# A minibinder against a Helicobacter DUF306 domain-containing protein

A phenylalanine on a β-strand offered an aromatic surface amid the largely polar side chains of this site on a Helicobacter DUF306 domain-containing protein. Beside the strands ran a loop bearing two methionines and an arginine.

Target sequence: MKKTLGVCALALAFVACGDDSAKLYNTWNLVSLSDGGNPIDTSHSDRRVSITIDKDKFNGYSGCNSFFGSYKTNGDQFQSANSGMTRMLCEPKSMEIEESLIKLFSDNSVHFVLQEGKLVFEKDGENGGVKAIFEAQSK

Starting binder, 82 residues: SLFFFEFPKNMTIEEAIEFLENAKDALKDEVDVDSIDEAIDFLKNSDEDEKYVNIFGAIYKFEKDENGNVDMEFVGDADEQQ

Predicted starting complex, target first:
Amino acid sequence: MKKTLGVCALALAFVACGDDSAKLYNTWNLVSLSDGGNPIDTSHSDRRVSITIDKDKFNGYSGCNSFFGSYKTNGDQFQSANSGMTRMLCEPKSMEIEESLIKLFSDNSVHFVLQEGKLVFEKDGENGGVKAIFEAQSK
Amino acid sequence: SLFFFEFPKNMTIEEAIEFLENAKDALKDEVDVDSIDEAIDFLKNSDEDEKYVNIFGAIYKFEKDENGNVDMEFVGDADEQQ
Repeated sequence: MKKTLGVCALALAFVACGDDSAKLYNTWNLVSLSDGGNPIDTSHSDRRVSITIDKDKFNGYSGCNSFFGSYKTNGDQFQSANSGMTRMLCEPKSMEIEESLIKLFSDNSVHFVLQEGKLVFEKDGENGGVKAIFEAQSK
Repeated sequence: SLFFFEFPKNMTIEEAIEFLENAKDALKDEVDVDSIDEAIDFLKNSDEDEKYVNIFGAIYKFEKDENGNVDMEFVGDADEQQ
């Protein structure tokens, strides 16, 4: 009876259901990025690389272009869909940031973790894949 | 002249409208997005099967097919269209 409380057997629901998705609603500034085990220097970007997440949608700045899309969460997965991005050419270092970051948000399913003002995205791949650590922008 | 984003393939009309709404939200503080509204209005309200829209100096063709899907095709820059 106790374990068959059954209503949403995924009843760590506080974690998976709508209340936890509201913790994503913020502007998140990129702090750390790595791709294939290689750290990518993000300190030279004049404009802070960021993603703003709202209900069912996101938009952000990749270091060069603006990007946007729709999303859903499924457990610890952030599932982007119908994504788009402007197509401006920038300096090679800005393009390096963009090329790795967009792998997380271009119609993909990636693992995410929320921990005390940090948002971590991680997609598996060669040598550990892509990992991005964001920090909540002060409200 | 101006750059533009890639359009997802084989979107339904509803998906295309959502895509354009999201593009508008992402860009409204950077550029005039009234042309995006023009494309959305075509998708929502027009009986025509195609429309050309100038978005940020780039000409796009929006085309509805008989299956309820939408294509958005970059045609060229407005200053090259003469």

The phenylalanine, target F68, was initially covered by binder F5 from the N-terminal loop and by F19, N22, A23 and A26 from helix 1. Binder D25 formed a salt bridge with target K57.

All structures and effects described here came from computation, not experiment. Each variant was compared with the template, the best design up to that point, and replacements always refer to the binder.

## F4->W and E6->Y

The F4->W, E6->Y variant was expected to bind about as tightly as the template. Both loop positions had only grazed the target. W4 packed against target R87 and made a backbone hydrogen bond with it, but Y6 remained peripheral, and binder E30 lost its hydrogen bond to target S66. The template was kept.

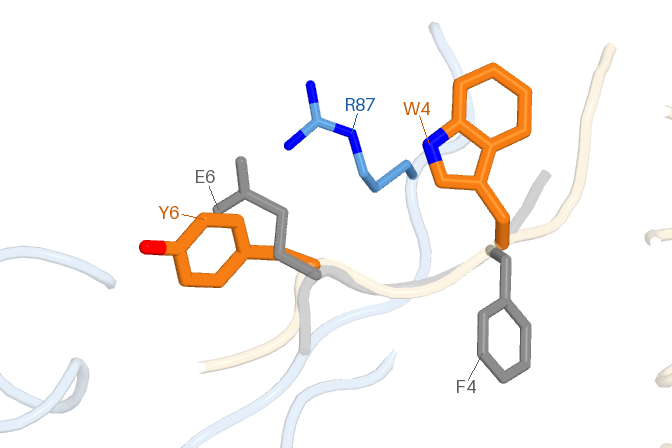
F4->W and E6->Y near target R87, with old side chains gray, new ones orange and target residues blue. Only one of the repeated predictions is pictured each time, with dashes for its possible hydrogen bonds; the text counts only contacts that most of the models share.

## F3->V, A23->G and L27->E

With F3->V, A23->G and L27->E, the modelled complex seemed more loosely bound. No reliable pose emerged. Loop residue F3 had rested on target T86 and M88, while in helix 1, A23 had met F68 and L27 had met T86. Shrinking two nonpolar side chains and charging a third plausibly eroded this packing.

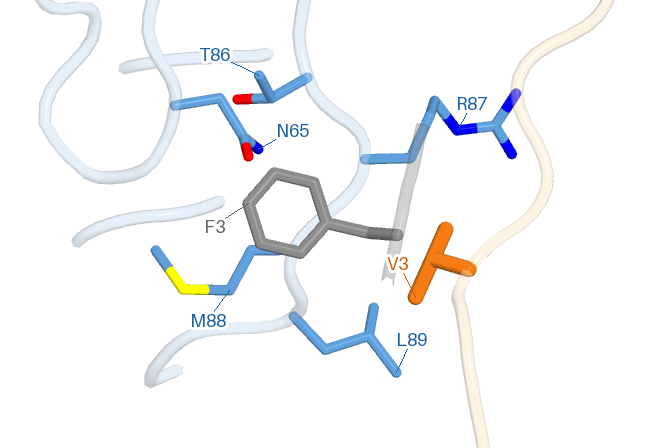
F3->V, laid onto the earlier pose, with target N65 and T86 to L89.

## F4->Q, F19->Y and A26->L

Once F4->Q, F19->Y and A26->L were introduced, predicted binding became much weaker. The binder could not be placed with confidence. F4 had been marginal, but F19 had packed against target F68, N82 and G84, and A26 against N59 and F68. An added hydroxyl or a larger aliphatic group may have crowded these helix contacts.

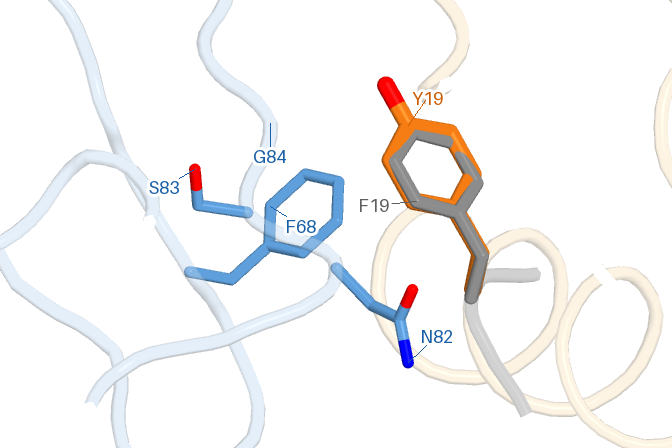
F19->Y with target F68, N82, S83 and G84.

## F5->V and N22->S

For F5->V with N22->S, the prediction was, in a word, worse. Both original residues had touched target F68, and N22 had also hydrogen-bonded to S70. Shorter side chains might not reach these partners, although the pose was too uncertain to tell.

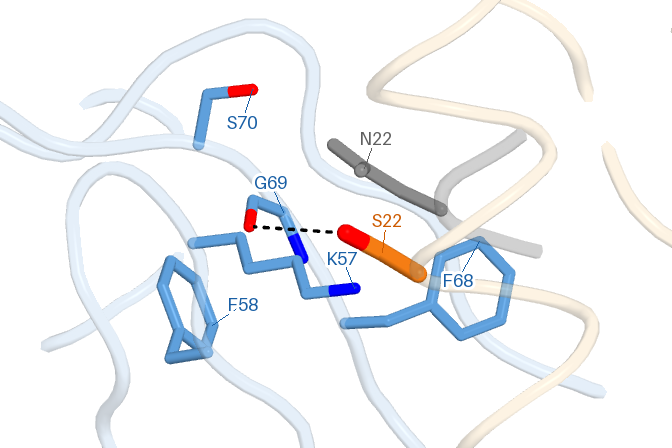
N22->S with target K57, F58 and F68 to S70.

## F3->H and E18->D

Predicted affinity with F3->H and E18->D showed no real departure from the template, which was retained. H3 merely brushed target T86, where phenylalanine had packed on T86 and M88. In helix 1, D18 gave up a faint contact with target S70. Neither original contact appeared essential.

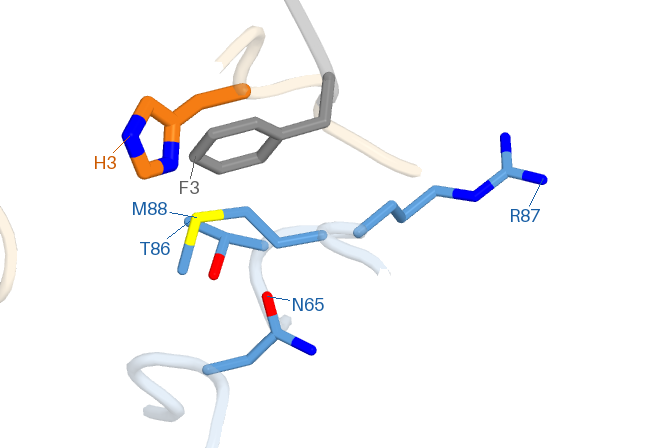
F3->H with target N65, T86, R87 and M88.

## A23->D, A26->P and L27->F

The A23->D, A26->P, L27->F variant was expected to bind far more weakly. It had no dependable pose. The original residues had covered target F68, N59 and T86. Aspartate is a poor neighbor for an aromatic face, proline interrupts helical hydrogen bonding, and phenylalanine needs more room than leucine, so any of the three could have contributed.

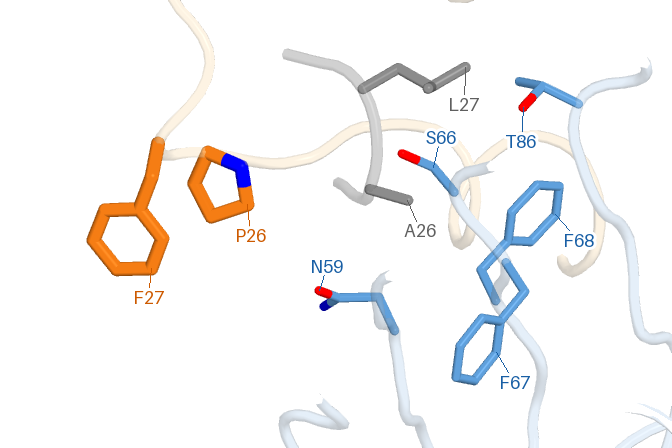
L27->F and A26->P, laid onto the earlier pose, with target N59, S66 to F68 and T86.

## F3->W and E15->F

With F3->W and E15->F, the computed association seemed looser. The placement was also uncertain. Tryptophan may have fitted poorly where F3 had met target T86 and M88. In helix 1, E15 had had no steady partner, so the contacts said little about its replacement.

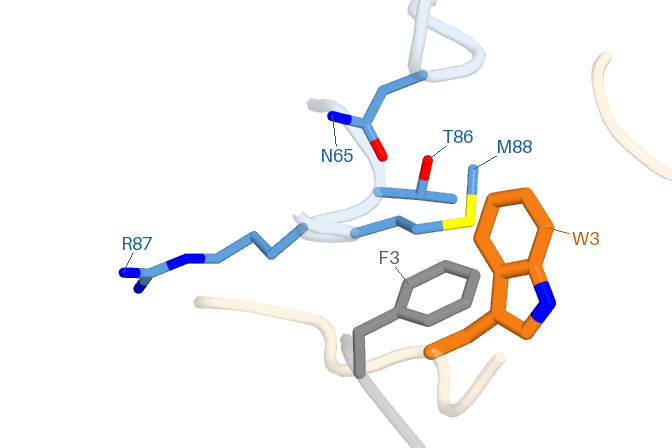
F3->W with target N65, T86, R87 and M88.

## E6->T and F56->K

Once E6->T and F56->K were introduced, predicted binding became much tighter, and this variant became the template. T6 only skimmed target S83, G84 and M85, and loop position 56 had no steady contact before or after, so direct contacts did not explain the gain.

Elsewhere, binder F4 gained a backbone hydrogen bond with target R87, M11 reached N82, and N22 moved its packing from F68 to K57. Binder F5 left target F68, and E30 lost a salt bridge to R47. The interface may have settled more favorably, but neither replacement could be credited alone.

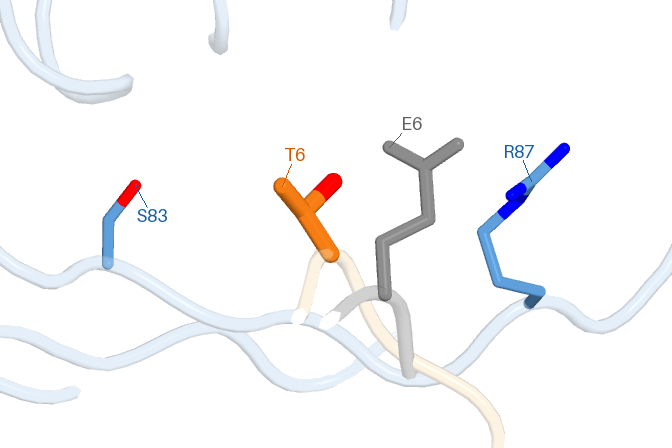
E6->T with target S83 and R87.

## E15->H and A26->N

The computed verdict on E15->H with A26->N was far worse. H15 lost a slight contact with target N82. N26 kept alanine's packing and added a hydrogen bond to target N59, but binder N22 lost its contacts with K57 and S70, and D25 lost its salt bridge. The new bond may have come at the expense of its neighbors.

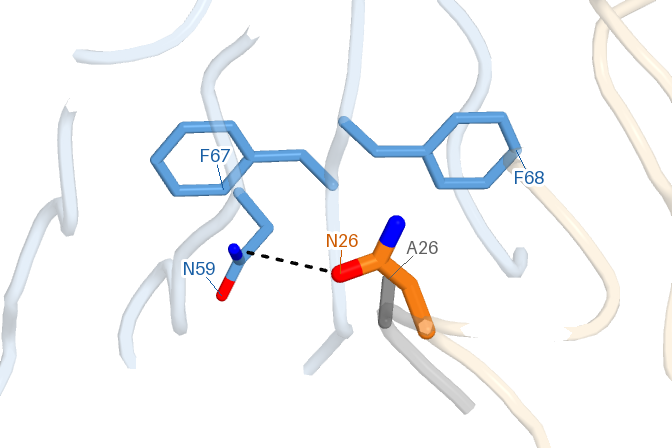
A26->N with target N59, F67 and F68.

## F5->E and E15->Y

Predicted affinity declined with F5->E and E15->Y. Both positions had been marginal, yet E5 formed a salt bridge with target R87 and a backbone bond with M85, while Y15 hydrogen-bonded to N82 and D107. The backbone bond to R87 passed from binder F4 to F3, F7 gained packing, and F4 and P8 lost theirs. The contacts did not readily explain the decline, though polar groups must pay for shedding water.

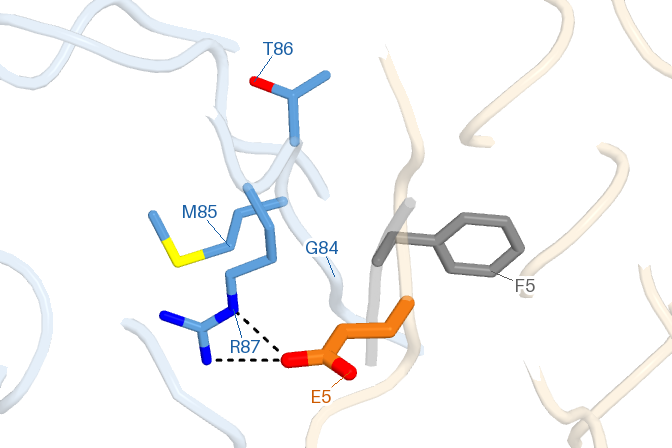
F5->E with target G84 to R87.

## F5->A and N22->G

The F5->A, N22->G variant was expected to bind much more weakly. No convincing pose was found. F5 had lain lightly along target M85 to R87, and N22 had engaged K57 and S70. Glycine removed the side chain behind the latter contacts and may also have destabilized helix 1.

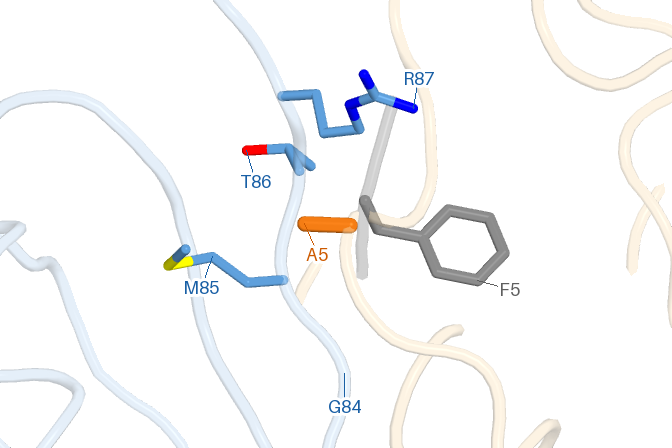
F5->A with target G84 to R87.

## T6->H, D25->Q and E30->Y

With T6->H, D25->Q and E30->Y, the modelled complex seemed far more loosely bound. H6 remained peripheral. Q25 reduced the salt bridge with target K57 to a hydrogen bond, and Y30, in the loop after helix 1, exchanged a hydrogen bond to S66 for packing on M88. Binder E18 gained a bond to target S70, which apparently did not compensate.

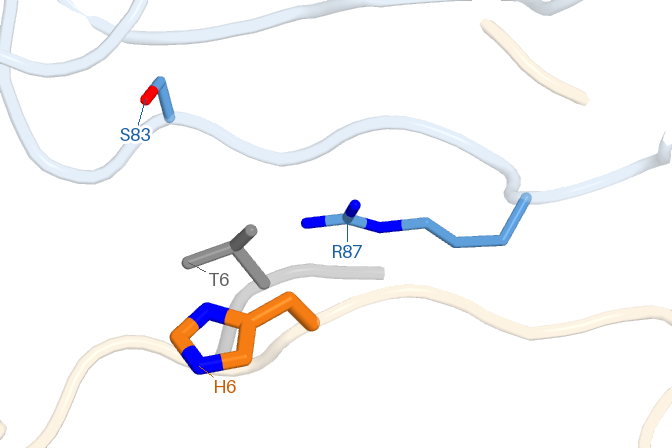
T6->H with target S83 and R87.

## F5->G, N22->Y and D25->E

Once F5->G, N22->Y and D25->E were introduced, predicted binding became much weaker. Y22 spread over target K57, F58 and F68 and hydrogen-bonded to N59 and the F58 backbone, but the pose shifted. G5 and E25 had no steady contacts, and binder F4 lost its backbone bond with target R87. Although binder E18 now paired with target K57, the bulky tyrosine may have displaced more than it gained.

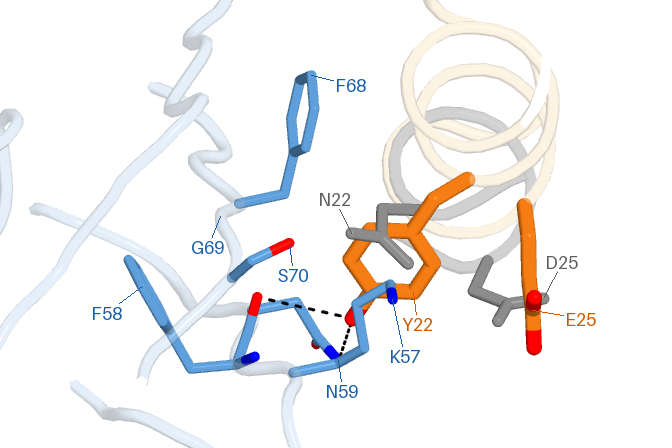
N22->Y and D25->E with target K57 to N59 and F68 to S70.

## F4->G and D41->K

For F4->G with D41->K, the prediction was better, and the variant became the template. G4 lost the ring's packing on target R87 but preserved the backbone hydrogen bond. Position 41, in helix 2, had no steady contact in either form. Added loop flexibility or altered charge might have helped, but the contacts did not settle the cause.

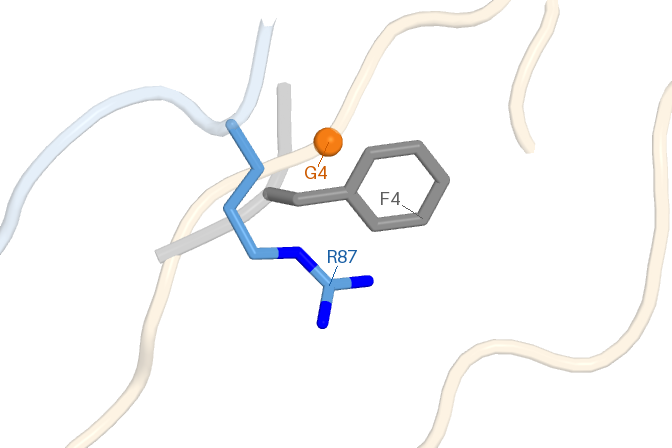
F4->G with target R87.

## G4->K and A26->P

Predicted affinity fell sharply with G4->K and A26->P. K4 kept the backbone bond with target R87, whereas P26 lost alanine's packing on N59 and F68. The pose shifted, creating some contacts but breaking those of binder T6 with the target M85 backbone, M11 with N82, and N22 with K57. Helix distortion was a likely cause, though lysine near arginine may also have been unfavorable.

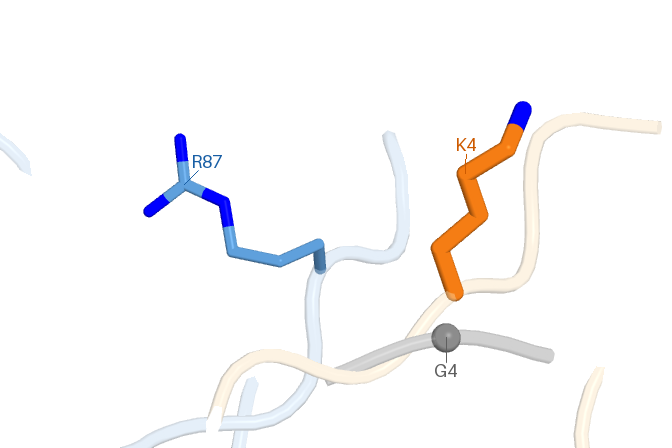
G4->K with target R87.

## M11->E, D25->L and A26->Y

The M11->E, D25->L, A26->Y variant was expected to bind far more weakly. Loop residue E11 barely reached target N82, on which methionine had packed, and L25 could not form the salt bridge with K57. Y26 extended its packing to K57, and binder E15 and L27 gained contacts, but these additions seemingly did not cover the losses.

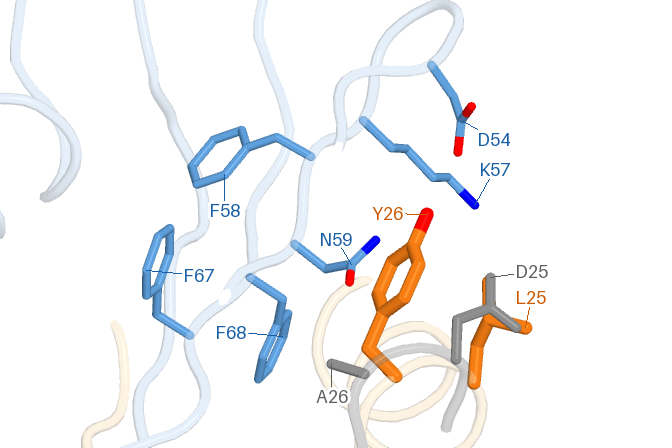
A26->Y and D25->L with target D54, K57 to N59, F67 and F68.

## F5->I, E15->M and M72->K

With F5->I, E15->M and M72->K, the modelled complex seemed much more tightly bound, and it became the template. I5 packed on target M85 and T86, which phenylalanine had only grazed. M15 packed on target N82 and made a backbone hydrogen bond to it, while binder M11 withdrew. Position 72, in strand 3, stayed out of contact.

Binder L27 also gained packing on target F68, as did K56 on T86, and hydrogen bonding to R87 passed from G4 to F3. Nonpolar side chains that fitted the target loop offered a plausible explanation, although no replacement was tested alone.

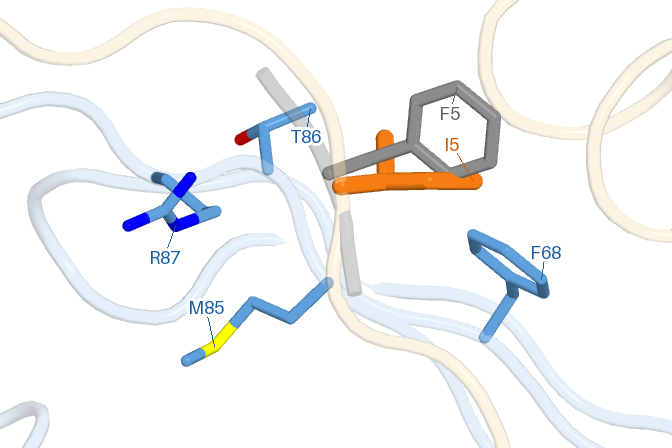
F5->I with target F68 and M85 to R87.

## L2->F, T6->V and A26->V

The computed outcome of L2->F, T6->V and A26->V was far worse. At position 2, packing moved from target R87 to T86. V6 retained the main-chain bond with target M85 but, lacking a hydroxyl, lost threonine's second bond to that backbone. V26 touched the same residues as alanine, yet binder N22 lost target K57 and S70, suggesting that the extra bulk had disturbed the helix's seating.

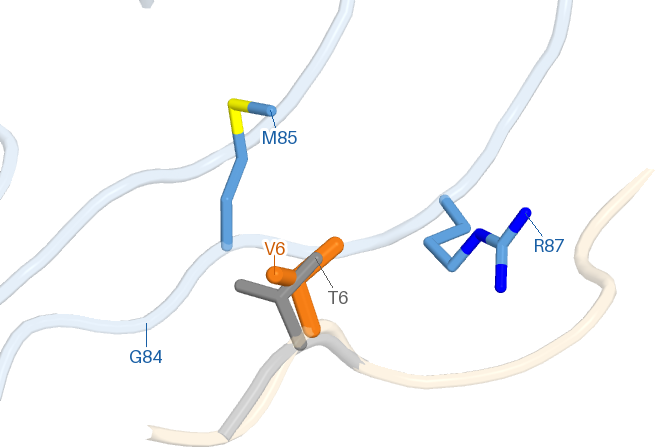
T6->V with target G84, M85 and R87.

## What the predictions favored

The best design carried F4->G, F5->I, E6->T, E15->M, D41->K, F56->K and M72->K. It had a confidently modelled interface and was predicted to bind far better than the starting binder.

Final sequence: SLFGITFPKNMTIEMAIEFLENAKDALKDEVDVDSIDEAIKFLKNSDEDEKYVNIKGAIYKFEKDENGNVDKEFVGDADEQQ

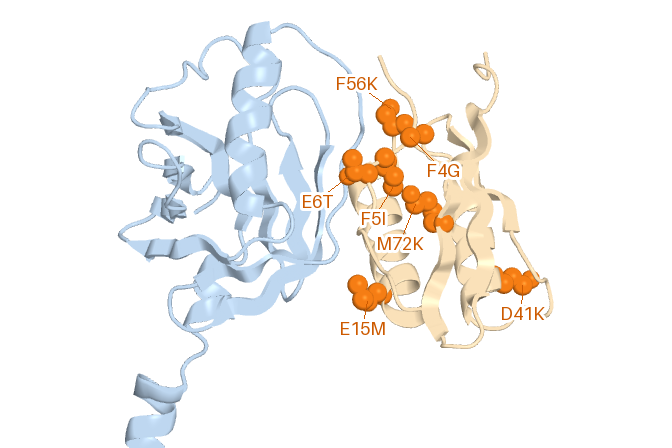
The final complex, with the target pale blue, the binder pale orange and side chains that differ from the start as orange spheres.

Because replacements came in groups, preferences at single positions remained inferences. Along the target loop, the predictions favored backbone hydrogen bonds to M85 and R87, supported by isoleucine at binder position 5 and threonine's hydroxyl at 6. Methionine at 15 suited target N82, and position 4 needed no side chain.

Over target F68, they favored the original nonpolar face of helix 1: phenylalanine at 19, alanine at 23 and 26, and leucine at 27. Along its polar edge, they favored asparagine at 22 for target S70 and K57, and aspartate at 25 for the K57 salt bridge.

The changes to avoid were proline or added bulk at 26, loss of N22 or D25, and a small or acidic residue at 5. Extra contacts repeatedly accompanied weaker predicted binding when existing ones were displaced.